The target is an ATP-binding protein from Streptosporangiaceae.

Target sequence: MNSQTMERAGARTAETVVSGYTCPVPHSPQEICGLRHRALGVLVAWGTPGHAAQEAVLVISEMVTNAVLHALPPAEFRLLLRSEGDHDVIRVEVTDAGAAPVWPGAAAPPDESGRGAVVVDALAIRHGCVHRPCGTTTWWADLPAR

Starting minibinder: MKERLLKEKIYKSKKGRELKVKISAIEDDGEKLVAMRIYTKDGKRLLYEMIRPEEYLDKFEKIYEKL

Predicted structure:
């Protein structure tokens, strides 16, 4: 058994992480602006076109604001550049530390409730959440990088 | 990771779009999970997913039946 083969065989999608940025989610709404600025800087450094970067910042702002307002700290923000086939995708993730997520408690697919994540639904290629038995929840969105 | 499809159907969203919903059982590193995923009608593009511990299956089935 080849350890390199096992690592690659575990991937569910044909994507490769090209670059990443991670930081804590701030504890208050007043500090979100700084996170948005840093995220925009990262997207620019990755060569993200202006329209795609602007849309990504809107999604980041929505997801981070929701975490600041509704999740128990600490929470972590991740921004990843991923290669999928012949194009790149921006992955946004927010992971909290065991709070029951407000939105998944309603347990309705998008389009069915009229509530919540309108910006994410409109701009993301796909999105979702993973709630693990340890209590952590990761909210994620994949966005066009072009 | 092991994944097994439990059920799937086409449904019409409140905005009139035809979509495919799937419920699957997942086993990942000894953890047993369930997933509800929404795809385009042809099943080729994932649009949304929600993954929970396996005891959420009944809640996912309730949502599924209402779609």
């Amino acid at each position: 058994m080849n350890s390199q083969t096992m690592e690659r065989a575990g991937a569910r999608t044909a994507e490769t992480v090209v670059s990443g940025y991670t930081c804590p989610v701030p504890h208050s709404p007043q500090e979100i602006c700084g996170l948005r600025h840093r995220a925009l800087g990262v997207l620019v450094a990755w060569g993200t076109p202006g329209h795609a970067a602007q849309e990504a910042v809107l999604v980041i702002s929505e997801m981070v604001t929701n975490a600041v307002l509704h999740a128990l700290p600490p929470a972590e923000f991740r921004l990843l550049l991923r290669s999928e086939g012949d194009h790149d995708v921006i992955r946004v993730e927010v992971t909290d530390a065991g709070a029951a997520p407000v939105w998944p408690g309603a347990a309705a697919p998008p389009d069915e409730s009229g509530r919540g994540a309108v910006v994410v639904d409109a701009l993301a290629i796909r999105h979702g959440c993973v709630h693990r038995p340890c209590g952590t929840t990761t909210w994620w969105a994949d966005l066009p990088a072009r | 990771m092991k994944e097994r499809l439990l059920k799937e159907k086409i449904y019409k969203s409140k905005k009139g779009r035809e979509l495919k919903v799937k419920i699957s059982a997942i086993e990942d590193d000894g953890e047993k999970l369930v997933a509800m995923r929404i795809y385009t009608k042809d099943g080729k593009r994932l649009l949304y997913e929600m993954i929970r511990p396996e005891e959420y299956l009944d809640k996912f089935e309730k949502i599924y039946e209402k779609l």

All structures and binding outcomes here are computed predictions, not measurements.

## Design 1: Asp28Glu

The binder with Asp28Glu is predicted to underperform the starting design, which remains the incumbent. Either acid, on the binder's second strand, forms a salt bridge with the target's Arg132, so the extra length adds nothing. Elsewhere, binder Lys14 loses contact with target Asp111, but the contacts offer no clear cause.

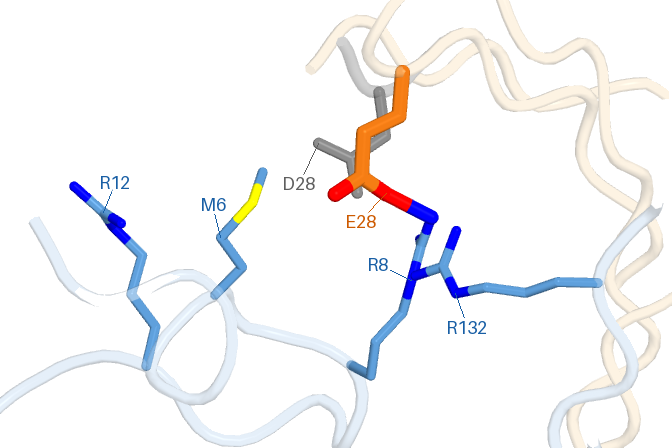
Asp28Glu near target Arg8, Arg12 and Arg132, with the old side chain in gray, the new one in orange and target residues in blue. Throughout, dashed lines are the polar contacts of just the one model drawn; a bond that most other predictions lack is treated as absent in the text.

## Design 2: Tyr48Trp and Ile63Phe

If the binder takes on Tyr48Trp and Ile63Phe, its engagement with the target will likely be enhanced, and both are carried forward. On the binder's fourth strand, Tyr48 lies against target Pro109, Pro110, His127 and Gly128. Tryptophan gives up Gly128 but reaches Ala107 and Ala108, hydrogen-bonding to the latter's backbone.

In the binder's helix, Phe63 meets target Pro109 as isoleucine did, and binder Arg17 gains a salt bridge to target Asp111. Aromatic faces generally suit proline rings, though I cannot divide the credit between the substitutions.

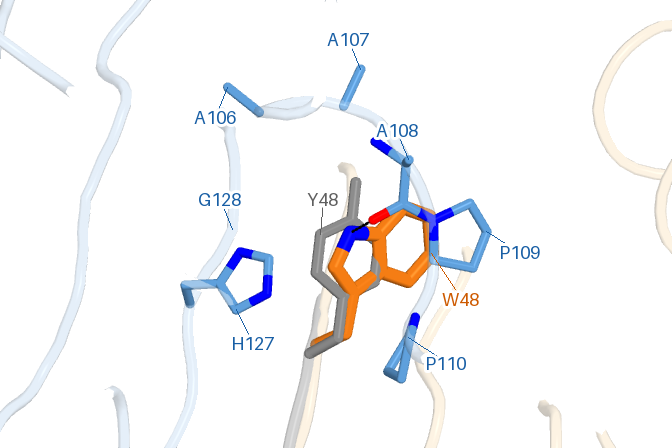
Tyr48Trp beside target Ala107, Ala108, Pro109, Pro110 and His127.

## Design 3: Ser13Pro

Binding-wise, the Ser13Pro variant is predicted to be severely impaired. Ser13, on the binder's first strand, hydrogen-bonds to target Asp111, whereas proline makes no lasting contact. Binder Lys15 and Arg17 also let go of Asp111. Proline has no hydrogen-bond donor and restricts the backbone, so it probably unsettles the whole segment holding this aspartate.

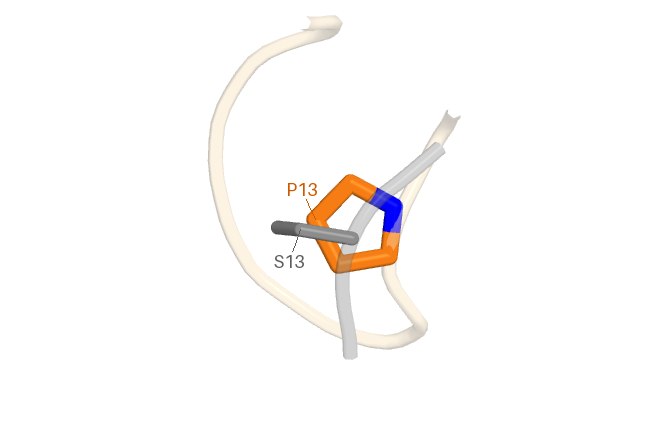
Ser13Pro, with the old binder laid onto the new pose and no target residue close enough to draw.

## Design 4: Arg52Phe

If I had to sum up the prediction for Arg52Phe in a word, it'd be better. Arg52, on the binder's fourth strand, touches only target His131; phenylalanine keeps that contact and adds Trp103 and Cys129. A flat, nonpolar ring presumably suits this patch better than a flexible, charged chain. Binder Lys14 also gains a backbone hydrogen bond to target Glu112, and this design becomes the incumbent.

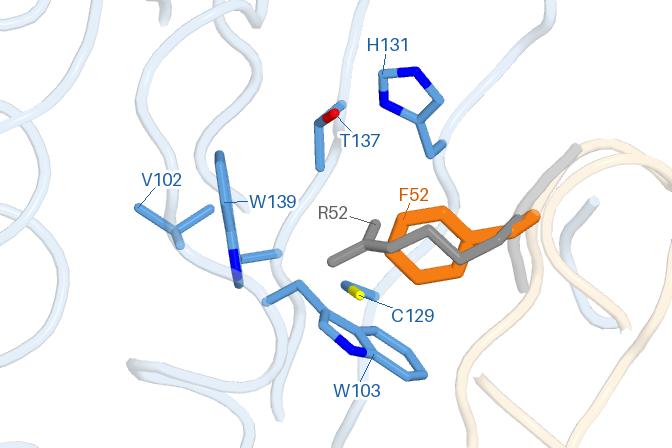
Arg52Phe among target Trp103, Cys129 and His131.

## Design 5: Glu31Leu and Leu46Glu

The variant with Glu31Leu and Leu46Glu shows a loss in predicted affinity and is set aside. On the binder's third strand, Leu31 trades glutamate's salt bridge with target Arg132 and its contact with Pro133 for a contact with Ser3. In a binder loop, Leu46 rests against target Arg126, while Glu46 only grazes Arg12, Ile125 and Arg126, forming no salt bridge. Either change could be responsible.

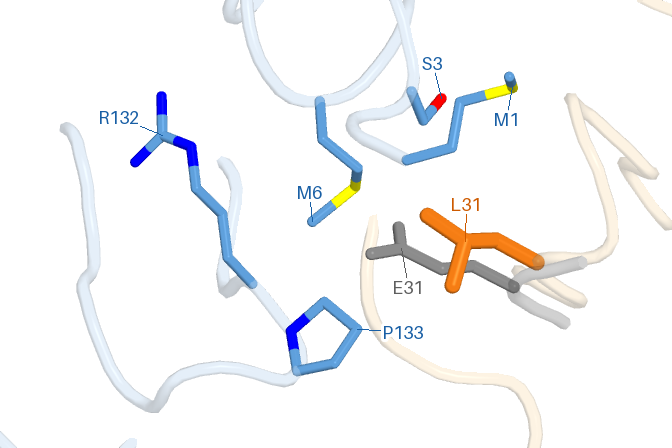
Glu31Leu near target Ser3, Arg132 and Pro133.

## Design 6: Met50Trp

The binder with Met50Trp is predicted to roughly match the incumbent, so methionine stays. Met50, on the binder's fourth strand, touches target Trp103, Pro104 and Cys129. Tryptophan exchanges Pro104 for Pro101 and Ala107, and hydrogen-bonds to the Ala107 backbone. The cost of accommodating the ring may offset these additions.

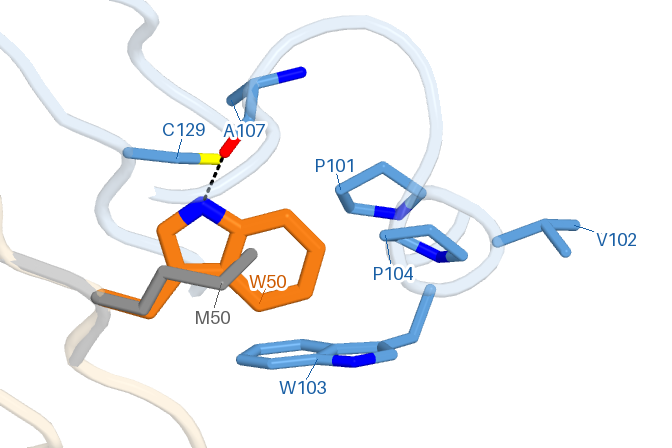
Met50Trp among target Pro101, Trp103, Pro104, Ala107 and Cys129.

## Design 7: Lys15His and Glu49Lys

If the binder takes on Lys15His and Glu49Lys, its engagement will likely be badly impaired. In the binder's loop, His15 keeps the contact with target Asp111 and adds a hydrogen bond, but neighboring Lys14 loses its salt bridge and backbone hydrogen bond to target Glu112.

Binder Lys49 retains glutamate's backbone pairing with target His127 and Cys129 and its contact with Trp140. I suspect the charge reversal, given the arginines on this part of the target, but the substitutions are not separated.

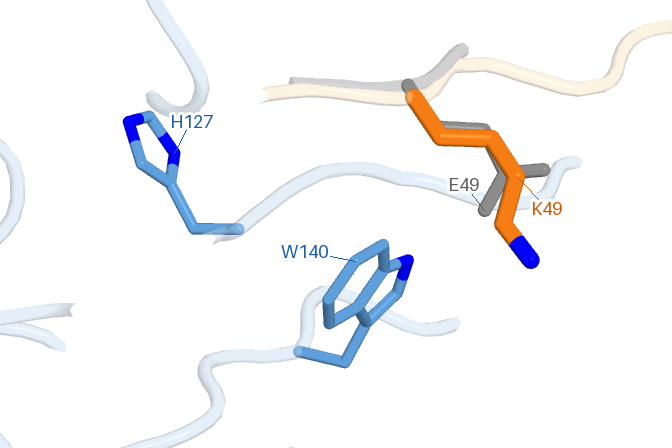
Glu49Lys beside target His127 and Trp140.

## Design 8: Met1Tyr

Binding-wise, the Met1Tyr variant is predicted to be essentially unchanged, and it is not kept. At the binder's N-terminus, methionine touches target Arg8, and tyrosine extends to Glu7 and Ala9. Binder Asp28 also picks up a salt bridge to target Arg8. Contacts between chain ends may be too mobile to contribute much.

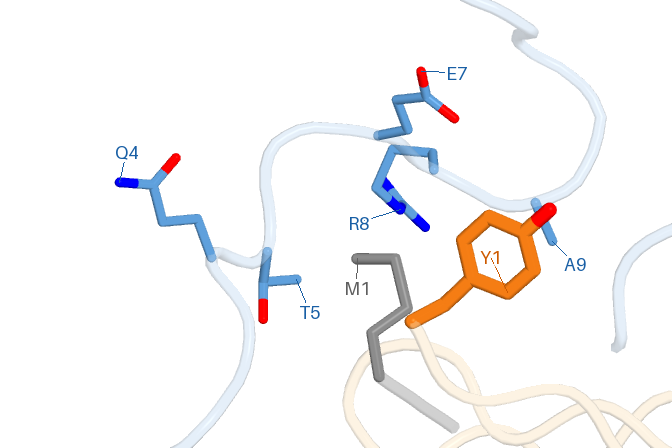
Met1Tyr near target Glu7, Arg8 and Ala9.

## Design 9: Leu47Asp and Ile51Val

In a word, the prediction for Leu47Asp with Ile51Val is worse, and by a wide margin. Both positions lie on the binder's fourth strand. In the incumbent, Leu47 pairs through its backbone with target His127, while Ile51 pairs with Cys129 and His131 and leans on Val130.

The variant cannot be placed reliably on the target, so there are no new contacts to interpret. Aspartate is a poor strand former and valine offers less nonpolar surface, either of which might weaken the pairing.

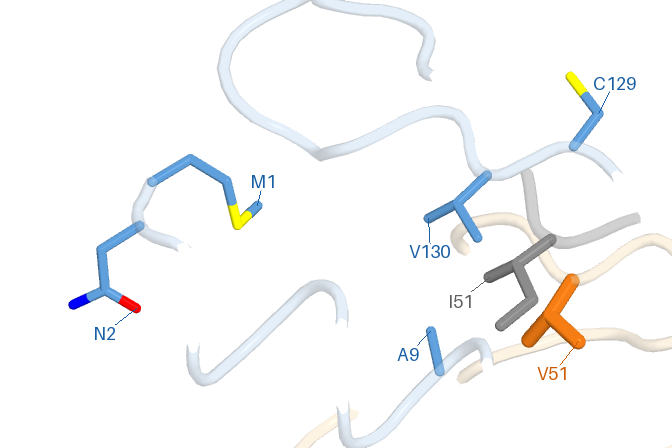
Ile51Val with target Cys129 and Val130.

## Design 10: Glu49Asp

Variant Glu49Asp, modelled against the target, shows no appreciable change in affinity, and glutamate stays. Binder Asp49 preserves the backbone hydrogen bonds to target His127 and Cys129 and the contact with Trp140. Length seems unimportant here when the negative charge is kept, which fits my suspicion about lysine without proving it.

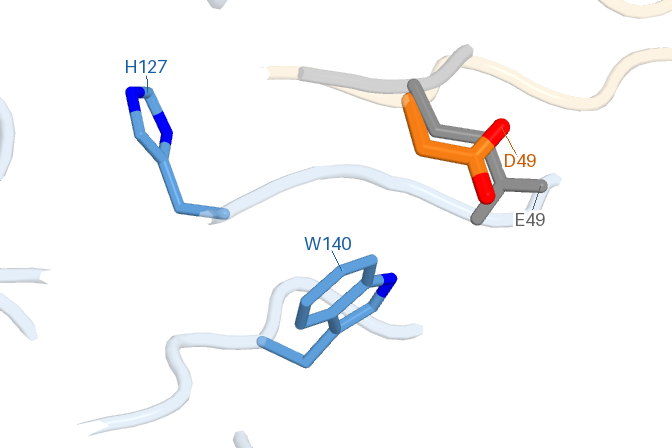
Glu49Asp beside target His127 and Trp140.

## Design 11: Met50Ala

The binder with Met50Ala is predicted to outbind the incumbent and takes its place. Alanine gives up methionine's contacts with target Pro104 and Cys129, keeping only Trp103. The binder's helix, however, gains ground: Tyr56 meets target Trp103, Lys59 forms a backbone hydrogen bond with it, and Phe63 reaches target Pro104.

My reading is that a small side chain lets the target's loop settle against the helix, outweighing the loss of the salt bridge from binder Lys14 to target Glu112. Tryptophan, tolerated here but no better than methionine, would leave no such room.

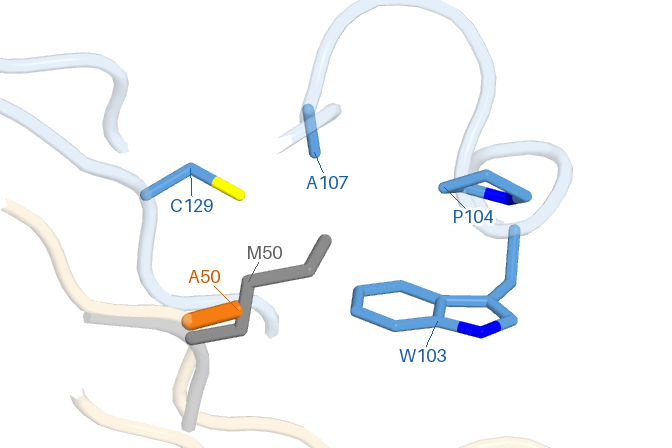
Met50Ala near target Trp103, Pro104 and Cys129.

## Design 12: Arg17Tyr and Trp48Glu

If the binder takes on Arg17Tyr and Trp48Glu, its engagement will likely be greatly impaired. On the binder's second strand, Tyr17 loses arginine's salt bridge to target Asp111 and finds no stable partner. Binder Trp48 lies against target Trp103, Ala108, Pro109, Pro110 and His127 and hydrogen-bonds to the Ala107 and Ala108 backbone; glutamate retains only His127.

The binder shifts on the target, and its Ser13 and Lys14 lose contacts with target Asp111 and Glu112. Both substitutions remove a hold on the same loop, so both may contribute.

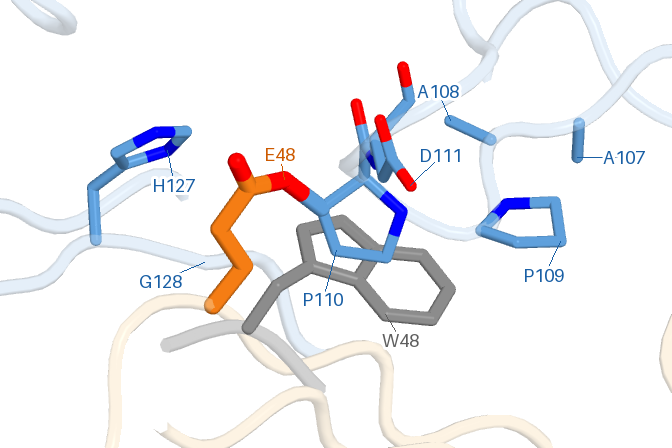
Trp48Glu near target Ala107, Ala108, Pro109, Pro110 and His127.

## Design 13: Leu33Phe

Binding-wise, the Leu33Phe variant is predicted to be about level with the incumbent, which stands. Either side chain, on the binder's third strand, rests on target Pro133, and nearby contacts merely reshuffle. A medium-sized nonpolar group appears sufficient to cover this proline.

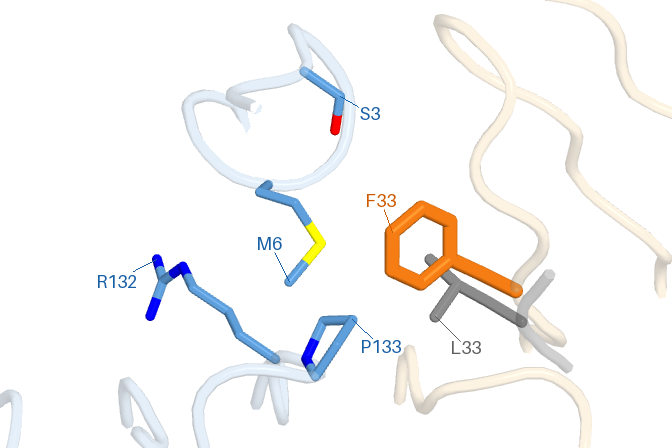
Leu33Phe near target Arg132 and Pro133.

## Design 14: Leu47Tyr

If I had to sum up the prediction for Leu47Tyr in a word, it'd be neutral, so leucine stays. Binder Tyr47 keeps the backbone pairing with target His127, and its ring finds no additional partner. This position seems to work mainly through its main chain.

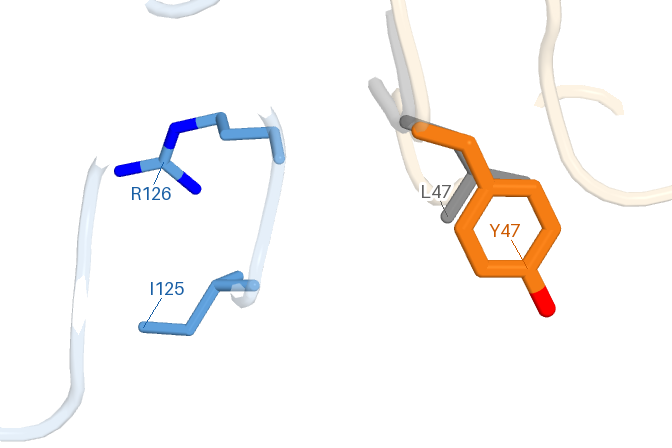
Leu47Tyr beside target Ile125 and Arg126.

## Design 15: Ile51Glu and Phe60Ser

The variant with Ile51Glu and Phe60Ser shows a large loss in predicted affinity. Binder Glu51 keeps the pairing with target Cys129 and His131 and the contact with Val130, and even adds a salt bridge to Arg8. In the binder's helix, Ser60 scarcely reaches target Trp103, which phenylalanine lay against.

Binder Leu33, Glu49 and Phe52 also lose target Pro133, Trp140 and Pro101, respectively. The new salt bridge apparently cannot compensate for the lost nonpolar surface, though neither substitution is tested alone.

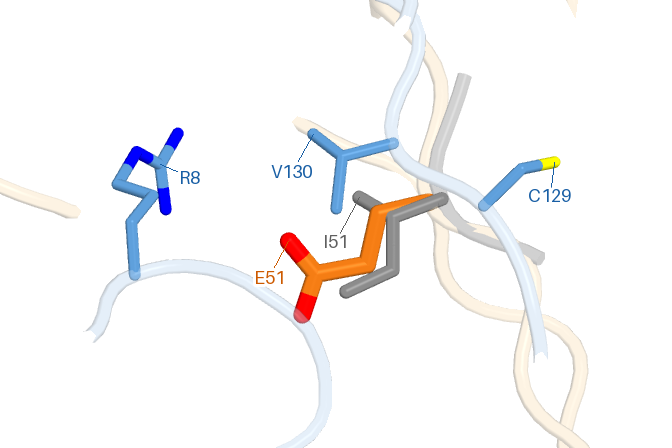
Ile51Glu near target Arg8, Cys129 and Val130.

## Design 16: Leu47Ile

The binder with Leu47Ile is predicted to perform about as well as the incumbent and is not adopted. Its backbone still pairs with target His127, although binder Trp48 loses its hydrogen bond to target Ala107. Like tyrosine, isoleucine sits comfortably in a strand, which may be all this position requires.

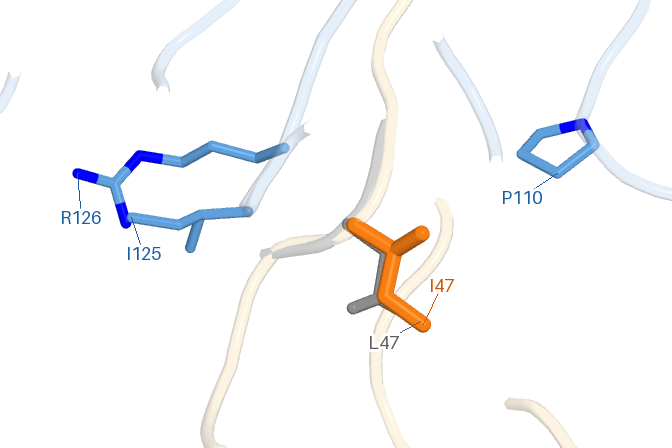
Leu47Ile near target Pro110, Ile125 and Arg126.

## What the target wants

The best design overall is design 11, carrying Tyr48Trp, Met50Ala, Arg52Phe and Ile63Phe. It is predicted to bind far better than the start, with a confidently modelled interface.

Final sequence: MKERLLKEKIYKSKKGRELKVKISAIEDDGEKLVAMRIYTKDGKRLLWEAIFPEEYLDKFEKFYEKL

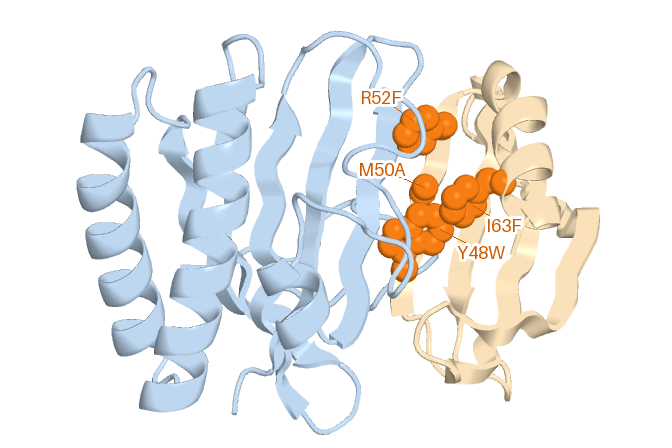
The whole final complex, with the target in pale blue, the binder in pale orange and side chains that differ from the start as orange spheres.

The predictions favor a binder whose positions 47, 49 and 51 pair with the backbone of target His127, Cys129 and His131. Position 47 accepts leucine, isoleucine or tyrosine. Position 49 accepts either acid, with glutamate bridging to target Arg12 in the final model, and 51 is best left as isoleucine.

Around the target's proline-rich loop and Trp103, they favor aromatics at binder positions 48, 52, 60 and 63, with a small residue at 50. Only at 50 and 52 is the benefit isolated. At the edges, they favor keeping binder Ser13, Lys15 and Arg17 on target Asp111, Asp28 and Glu31 near target Arg132, and leucines at 33 and 46 against target Pro133 and Arg126.

The predictions argue against proline at binder position 13 and, less strongly, glutamate at 28. Lysine at 49, acids at 47, 48 or 51, and serine at 60 are also suspect, although each appears only alongside another substitution. Extra bulk at 1, 33 or 50 brings no predicted gain.